User: What is the target, and where does the binder sit?

Expert: It is chorismate lyase from Neisseriales, possibly one domain of it. The site combines a proline-rich stretch near the N-terminus, a histidine-bearing loop and the C-terminal helix. Nothing here is measured in a lab: the structures are computed, and each effect is judged from the predicted interface.

User: Here is the target sequence: MIAHTPWHPSPPRLPPALLACLTERGSLTEHLIATGHPFGVTVVMQGMAEVAADEAQWLGLPPGSPAYVRHVLLTLSDTPVVAARSVTPPDATFWREVLERGGRSLGFTLFGELDDLERSPLAYCRAGDDHPLVRLARDAAGLHTPLQHLPARRSRFLRDGAPLIVAEAFLPTLERFLLS

And the starting minibinder: MKKITFKEFKKIALKYVKDFQKNYDVDSDQYDKIKKLKDDDDFDDYLEEVEENLDEDDDEAVMVLYVEMLYFNLRP

Predicted starting complex, target first:
């Protein structure tokens, strides 16, 4: 069976500061900015890629289908602290335009600029070595292996029936900024 | 990525463990064990013992394996 990560409605057990970030139902970006450290977004990849096995049904796509993907790193003081993956069907022109706006945080767009969004509840996991978010962390952020079990979350946004999945993994580097 | 000193790493690790244990009422001596470690050599020995003795499904194991991940990404 192709590896898949079970997503759970309850968050993993974490210290309060990290748990508050992971379970933030509003803007994660505002949470990170509130640390007082300079916030940034680094776009790692944006374009057509194969949908992940645990994404296809949520997007209304056959397994293995192409999807429009955006990978970013959220940074505090130029240090990657969150790896993020956004995925939408190729024909979701609204979402593709939102994603194509470049170095902006989706948090500002999703929670400040857009109306008429439906959002699924957040689901959580500890992402393992074969997860796309862990590979993003390893390859783009230069984090060391093994990255065993990164706290991660995801949800699905709908607008006029068009879906967008947003998933984030919280990198161990984030802990440097939660203690300051 | 900028690496931190062992002393700085230990401060982060101890706070993480203390807050985790308090938040979930975990009865564990891992905080006290980590507090006694003086340098990277001591921490390497600690990690070898932990990896041999903890079940990955246990709250204590999840907590300490996260500390291992912190070490390899913040310290060396």
């Amino acid at each position: 069976m192709i590896a898949h990560t079970p997503w759970h409605p309850s968050p993993p057990r974490l210290p309060p500061a990290l748990l508050a970030c992971l379970t933030e139902r509003g803007s994660l970006t505002e949470h990170l900015i509130a640390t007082g450290h300079p916030f940034g977004v680094t776009v790692v990849m944006q374009g057509m890629a194969e949908v992940a096995a645990d994404e296809a049904q949520w997007l209304g796509l056959p397994p293995g289908s192409p999807a429009y993907v955006r990978h970013v790193l959220l940074t505090l003081s130029d240090t990657p602290v969150v790896a993020a993956r956004s995925v939408t069907p190729p024909d979701a022109t609204f979402w593709r335009e939102v994603l194509e706006r470049g170095g902006r945080s989706l948090g500002f767009t999703l929670f400040g600029e857009l109306d008429d969004l439906e959002r699924s509840p957040l689901a959580y996991c500890r992402a393992g070595d074969d997860h796309p978010l862990v590979r993003l962390a390893r390859d783009a952020a230069g984090l060391h292996t093994p990255l065993q079990h990164l706290p991660a979350r995801r949800s699905r946004f709908l607008r006029d029936g068009a879906p967008l999945i947003v998933a984030e993994a919280f990198l161990p580097t984030l802990e440097r900024f939660l203690l300051s | 990525m900028k690496k931190i000193t062992f002393k700085e790493f230990k401060k982060i690790a101890l706070k993480y463990v203390k807050d985790f244990q308090k938040n979930y009422d975990v009865d564990s001596d891992q905080y006290d064990k980590i507090k006694k470690l003086k340098d990277d050599d001591d921490f390497d020995d600690y990690l070898e013992e932990v990896e041999e003795n903890l079940d990955e499904d246990d709250d204590e194991a999840v907590m300490v394996l996260y500390v291992e991940m912190l070490y390899f990404n913040l310290r060396p």

Each variant builds on the best design so far, the parent sequence. Binder Tyr24 lies against target Arg13 and Leu14 and hydrogen bonds to the Leu14 backbone. Does the binder bind better with Y24E?

Expert: No, it is predicted to bind far worse, and no reliable complex emerges. Glutamate probably cannot replace the ring's packing or reach the same backbone partner.

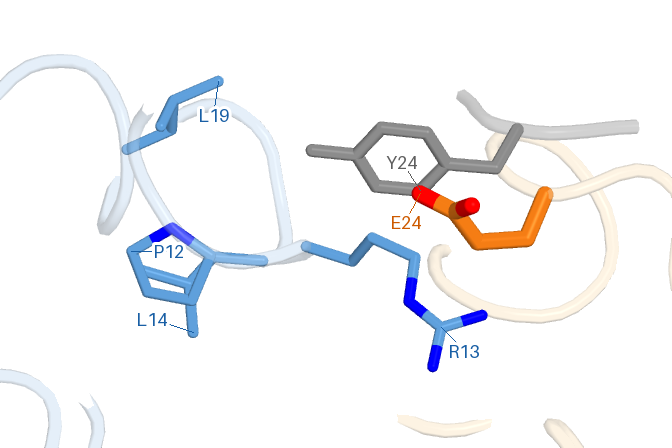
Y24E near target Arg13 and Leu14, with the old side chain gray, the new one orange and target residues blue. In every panel, a dashed line is a polar contact in that particular model; the discussion ignores those that don't recur across predictions.

User: Binder Phe72 only grazes target His144. Predict the consequence of F72Y.

Expert: Probably no change in engagement, so the parent sequence stays. Tyr72 brushes target Thr145, and binder Met1 shifts from target Thr79 to Pro80. The added hydroxyl seems to matter little at this edge.

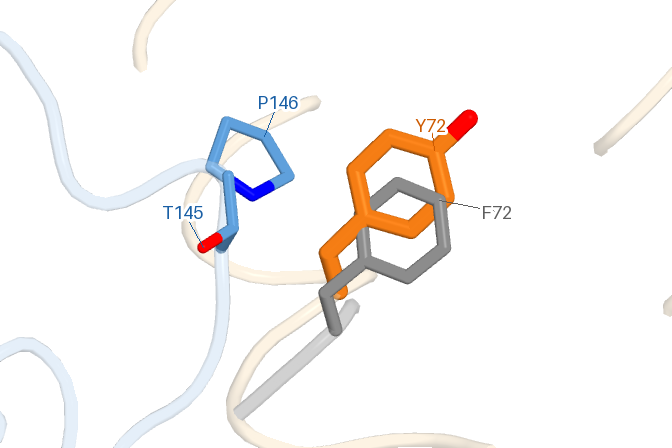
F72Y beside target Thr145 and Pro146.

User: Would Y24W, at the tyrosine bonded to target Leu14, be a step backward?

Expert: Yes, predicted binding worsens, and the placement becomes uncertain. Tryptophan is aromatic but bulkier, with its donor elsewhere, so tyrosine's particular shape and hydroxyl may be what fits.

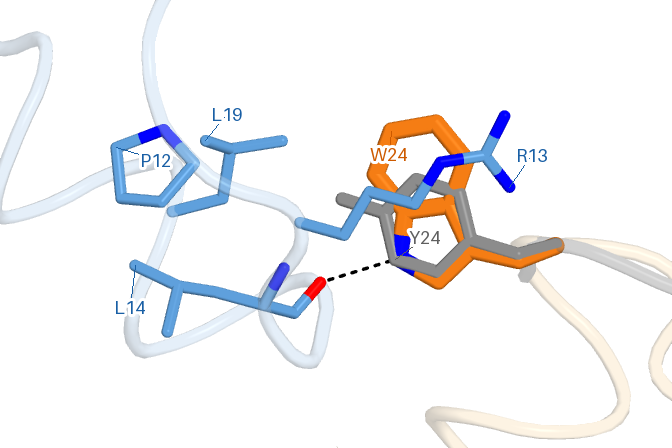
Y24W near target Arg13 and Leu14.

User: Binder Phe20 covers target Arg13, Leu14 and Pro15. Binder Asn73 touches target Leu143 and Pro172 and bonds to the His144 backbone. Determine how F20Y with F72Y and N73D compares with the parent sequence.

Expert: It falls far short in the prediction, with no dependable pose. F72Y alone is neutral, so suspicion falls on the hydroxyl at 20 or the charge at 73.

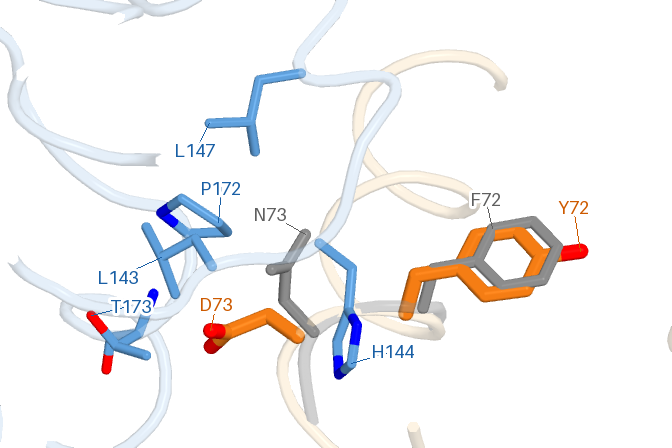
N73D and F72Y, laid onto the earlier design's pose, near target Leu143, His144 and Pro172.

User: Binder Tyr66 rests on target Pro151 and Glu175, hydrogen bonding to the latter. What does Y66R do to affinity?

Expert: It sharply reduces predicted affinity, leaving no trustworthy complex. Arginine could in principle pair with glutamate, but this partly nonpolar patch probably needs the ring.

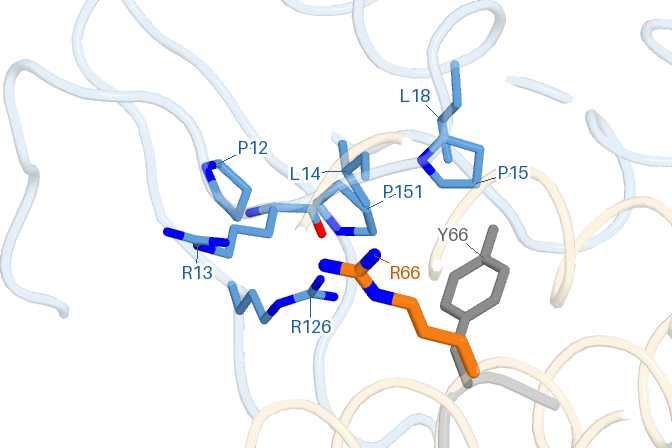
Y66R, laid onto the earlier design's pose, near target Leu18, Arg126 and Pro151.

User: Binder Asn23 touches target Pro16, Met63 has no steady partner, and Phe72 skims target His144. What is the expected outcome of N23Q, M63N and F72Y?

Expert: Probably much improved binding, and this becomes the parent sequence. Gln23 still meets Pro16, Asn63 has no lasting contact, and Tyr72 skims His144. Binder Leu65 gains target His149, while Tyr66 loses target Pro151. These contacts hardly explain the gain, and no single replacement can claim it.

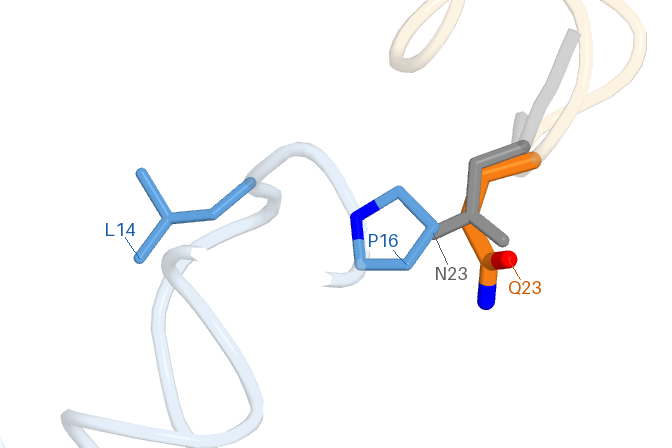
N23Q beside target Leu14 and Pro16.

User: Binder Gln30 and Glu51 make no stable target contact, while Asn73 meets target Leu143, His144 and Pro172. Is binding better with Q30N, E51L and N73D?

Expert: No, the prediction is far worse, without a credible pose. Asp73 may be unwelcome in this sequence, but the other replacements could also disturb the binder's own helices.

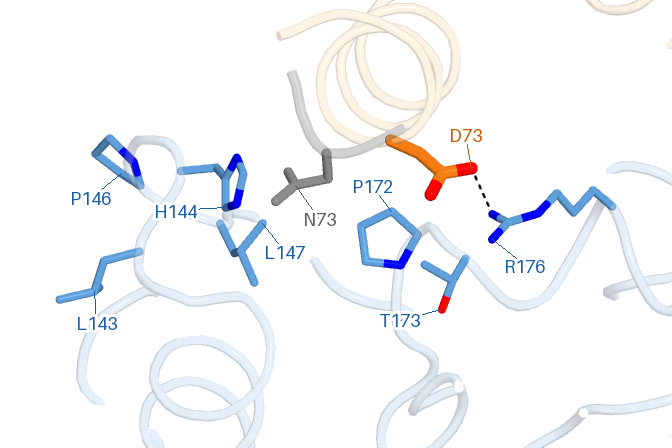
N73D near target Leu143, His144 and Pro172.

User: Binder Phe20 covers target Arg13 through Pro15, Asp59 forms a salt bridge with target Arg13, and Glu68 grazes target Gln148. Predict the consequence of F20L, D59N and E68D.

Expert: Probably much weaker engagement, with no settled placement. Losing the ring or the salt bridge could each account for it.

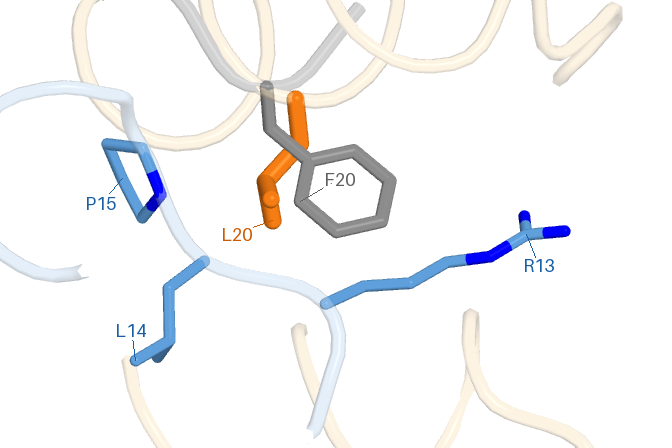
F20L against target Arg13, Leu14 and Pro15.

User: Binder Tyr66 bonds to target Glu175, and Asn73 to the target His144 backbone. Would Y66L with N73F be a step backward?

Expert: Yes, a large one in the model. Leu66 only skims target Arg126, Gln148 and His149, while Phe73 lies on Ala141, Pro172 and Thr173. Binder Ile4 and Ile12 also lose target Arg176. Neither new side chain can hydrogen bond, and greasy contact apparently does not compensate.

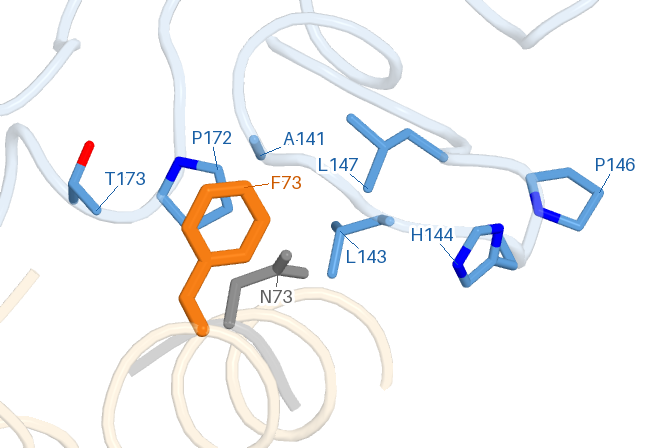
N73F among target Ala141, His144, Pro172 and Thr173.

User: Binder Asp19 brushes target Pro15 and Pro16, and Gln23 rests on Pro16. Determine how D19K with Q23D compares with the parent sequence.

Expert: It is predicted to fall far short, and no convincing complex forms. Short, charged aspartate may cover proline poorly, or lysine may be repelled by target Arg13.

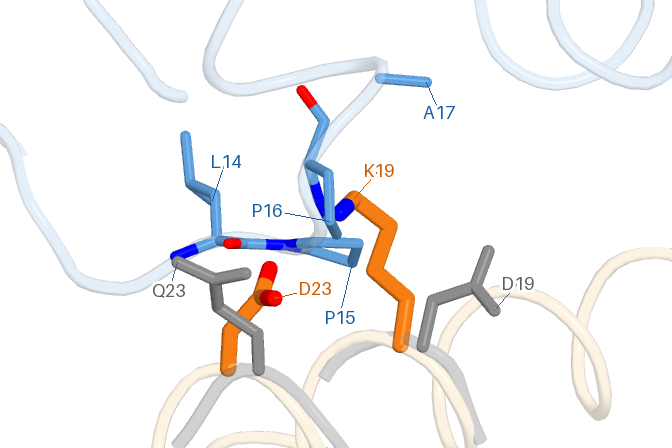
D19K and Q23D, laid onto the earlier design's pose, near target Pro15 and Pro16.

User: Binder Lys15 touches target Leu179, Tyr16 touches target Pro15 and Glu175, and Glu68 grazes target Gln148. What do K15I, Y16M and E68Y do to affinity?

Expert: They greatly reduce computed affinity. Ile15 and Met16 keep the same partners, and Tyr68 has no steady one. However, binder Ile4 loses target Arg176, Ile12 loses Leu179, and Tyr66 no longer bonds to Glu175. That suggests a looser seat on the target's C-terminal helix.

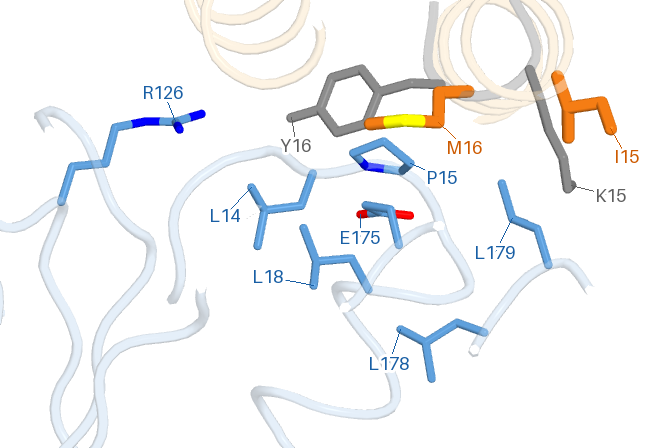
Y16M and K15I near target Pro15, Glu175 and Leu179.

User: What is the expected outcome of N73D alone, at the asparagine bonded to the target His144 backbone?

Expert: Probably much diminished binding, with no reliable pose. In this parent sequence the replacement is harmful by itself, perhaps because it adds negative charge to an already acidic binder helix.

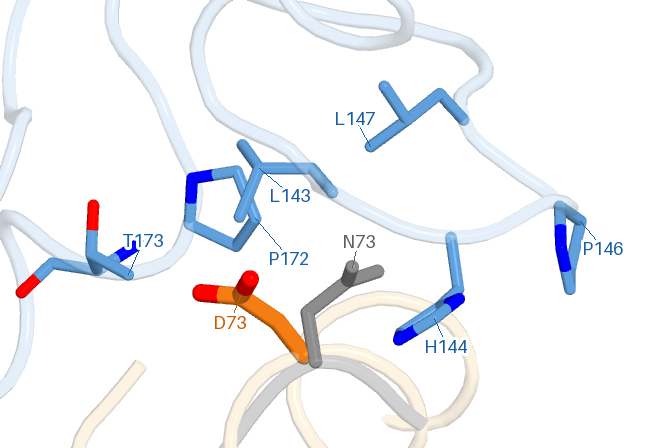
N73D, laid onto the earlier design's pose, near target Leu143, His144 and Pro172.

User: Binder Tyr16 and Phe20 both lie on target Pro15, with Tyr16 also reaching Glu175. Does the binder do better with Y16F and F20R?

Expert: No, predicted binding is far worse and the pose is uncertain. Arg20 would trade a nonpolar ring for positive charge beside target Arg13, though the missing hydroxyl at 16 may contribute.

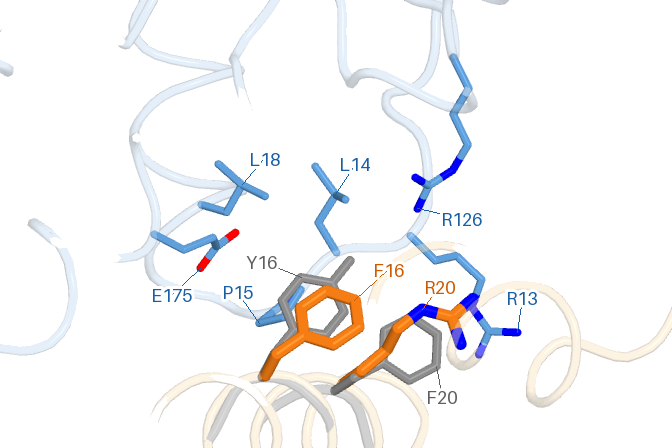
F20R and Y16F, laid onto the earlier design's pose, near target Arg13, Pro15 and Glu175.

User: Binder Asp19 skims target Pro15 and Pro16, and Tyr24 bonds to the target Leu14 backbone. Predict the consequence of D19N with Y24F.

Expert: Probably far weaker engagement, without a dependable complex. Phenylalanine lacks only the hydroxyl, which fits that hydrogen bond being important, although D19N could share the blame.

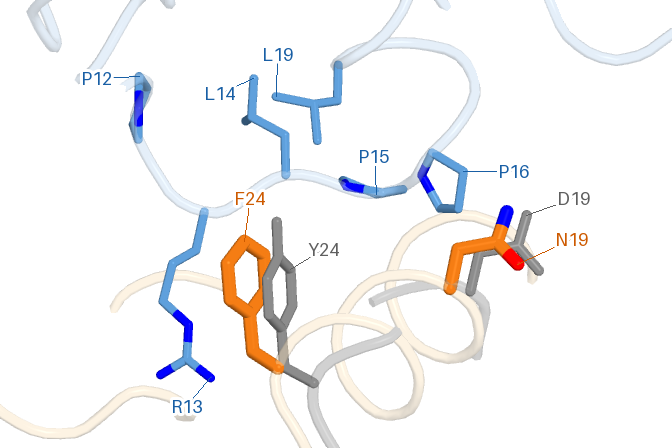
Y24F and D19N, laid onto the earlier design's pose, near target Leu14, Pro15 and Pro16.

User: Binder Val67 has no lasting target contact. Would V67I be a step backward?

Expert: No, a predicted step forward, and it is carried into the parent sequence. Ile67 has no steady partner here either, but binder Lys11 gains target Leu179, and Tyr66 gains His149. The extra carbon may act indirectly, adjusting how the binder's helices pack.

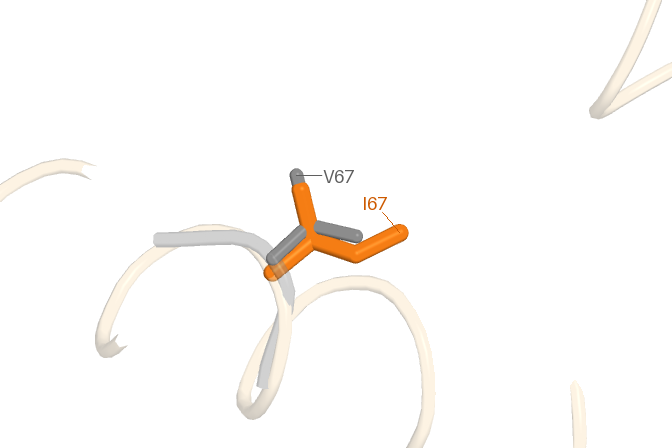
V67I, with no target residue close enough to be drawn.

User: Binder Glu68 now has no stable partner, and Asn73 touches target His144 and Pro172, bonding to the His144 backbone. Determine how E68L with N73D compares with the parent sequence.

Expert: It exceeds it in predicted binding, and both replacements are kept. Leu68 makes no steady target contact. Asp73 lies against target Leu143 and His144, keeps the backbone bond and also bonds to the histidine side chain. The backbone of binder Lys3 gains a bond to target Arg176. Removing the nearby Glu68 charge may make aspartate tolerable, though Ile67 is also new since N73D was tried alone.

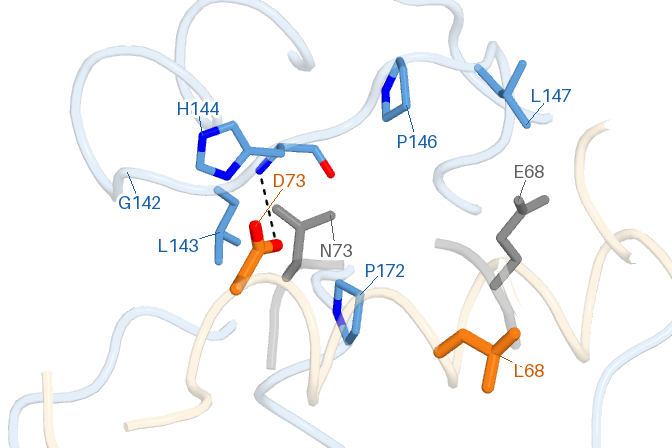
N73D and E68L near target Leu143, His144 and Leu147.

User: Binder Asn63 now bonds to the target Arg13 backbone, and Asp73 to target His144. What does restoring the originals, with N63M and D73N, do to affinity?

Expert: It reduces predicted affinity greatly. Met63 has no steady contact, and Asn73 keeps the His144 backbone bond but lacks the side-chain one. The backbone of binder Lys2 also lets go of target Arg176. The lost hydrogen bonds plausibly matter, but the replacements cannot be judged separately.

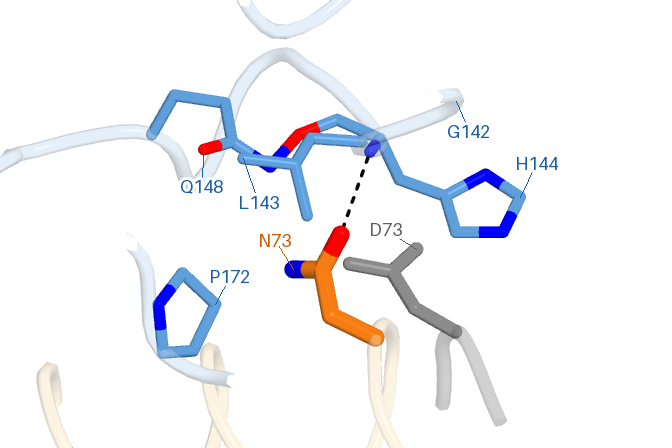
D73N near target Leu143, His144 and Pro172.

User: Which design is best overall?

Expert: The one carrying N23Q, M63N, V67I, E68L, F72Y and N73D. Its modelled interface is confident, and its predicted binding is far better than the start's.

Its sequence is: MKKITFKEFKKIALKYVKDFQKQYDVDSDQYDKIKKLKDDDDFDDYLEEVEENLDEDDDEAVNVLYILMLYYDLRP

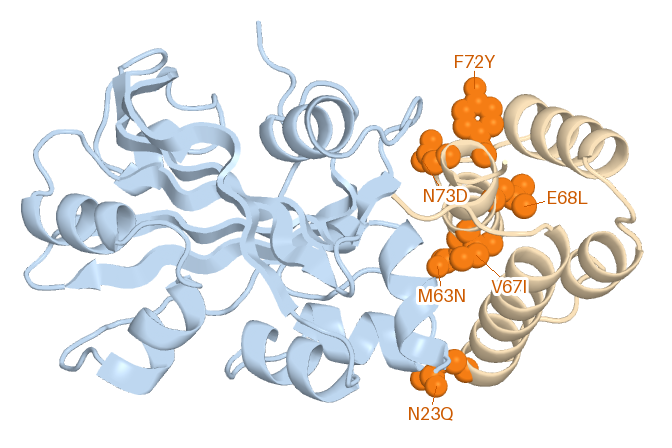
The final complex, with the target pale blue, the binder pale orange and side chains that differ from the start as orange spheres.

User: What does this target want from a binder?

Expert: The predictions favor aromatic rings along target Arg13 to Pro15, supplied by binder Tyr16, Phe20 and Tyr24, with the Tyr24 hydroxyl reaching the Leu14 backbone. They also favor tyrosine at binder position 66, which in the final model nestles among target Leu18, Leu150, Pro151 and Pro172 and bonds to the backbone of Phe170 and Leu171.

Nonpolar binder residues Ile12, Ile67, Leu70 and Leu74 cover the target's C-terminal helix, while binder Glu8 and Asp59 pair with target Arg176 and Arg126. Small hydrogen-bonding side chains appear to suit binder positions 63 and 73, facing target Arg13 and His144. Aspartate at 73 is favored only in the design that also has Ile67 and Leu68.

The predictions argue against swapping the rings at 20, 24 and 66, especially for charges, and against trading hydrogen bonds for nonpolar bulk, though several of those replacements appear only in combinations.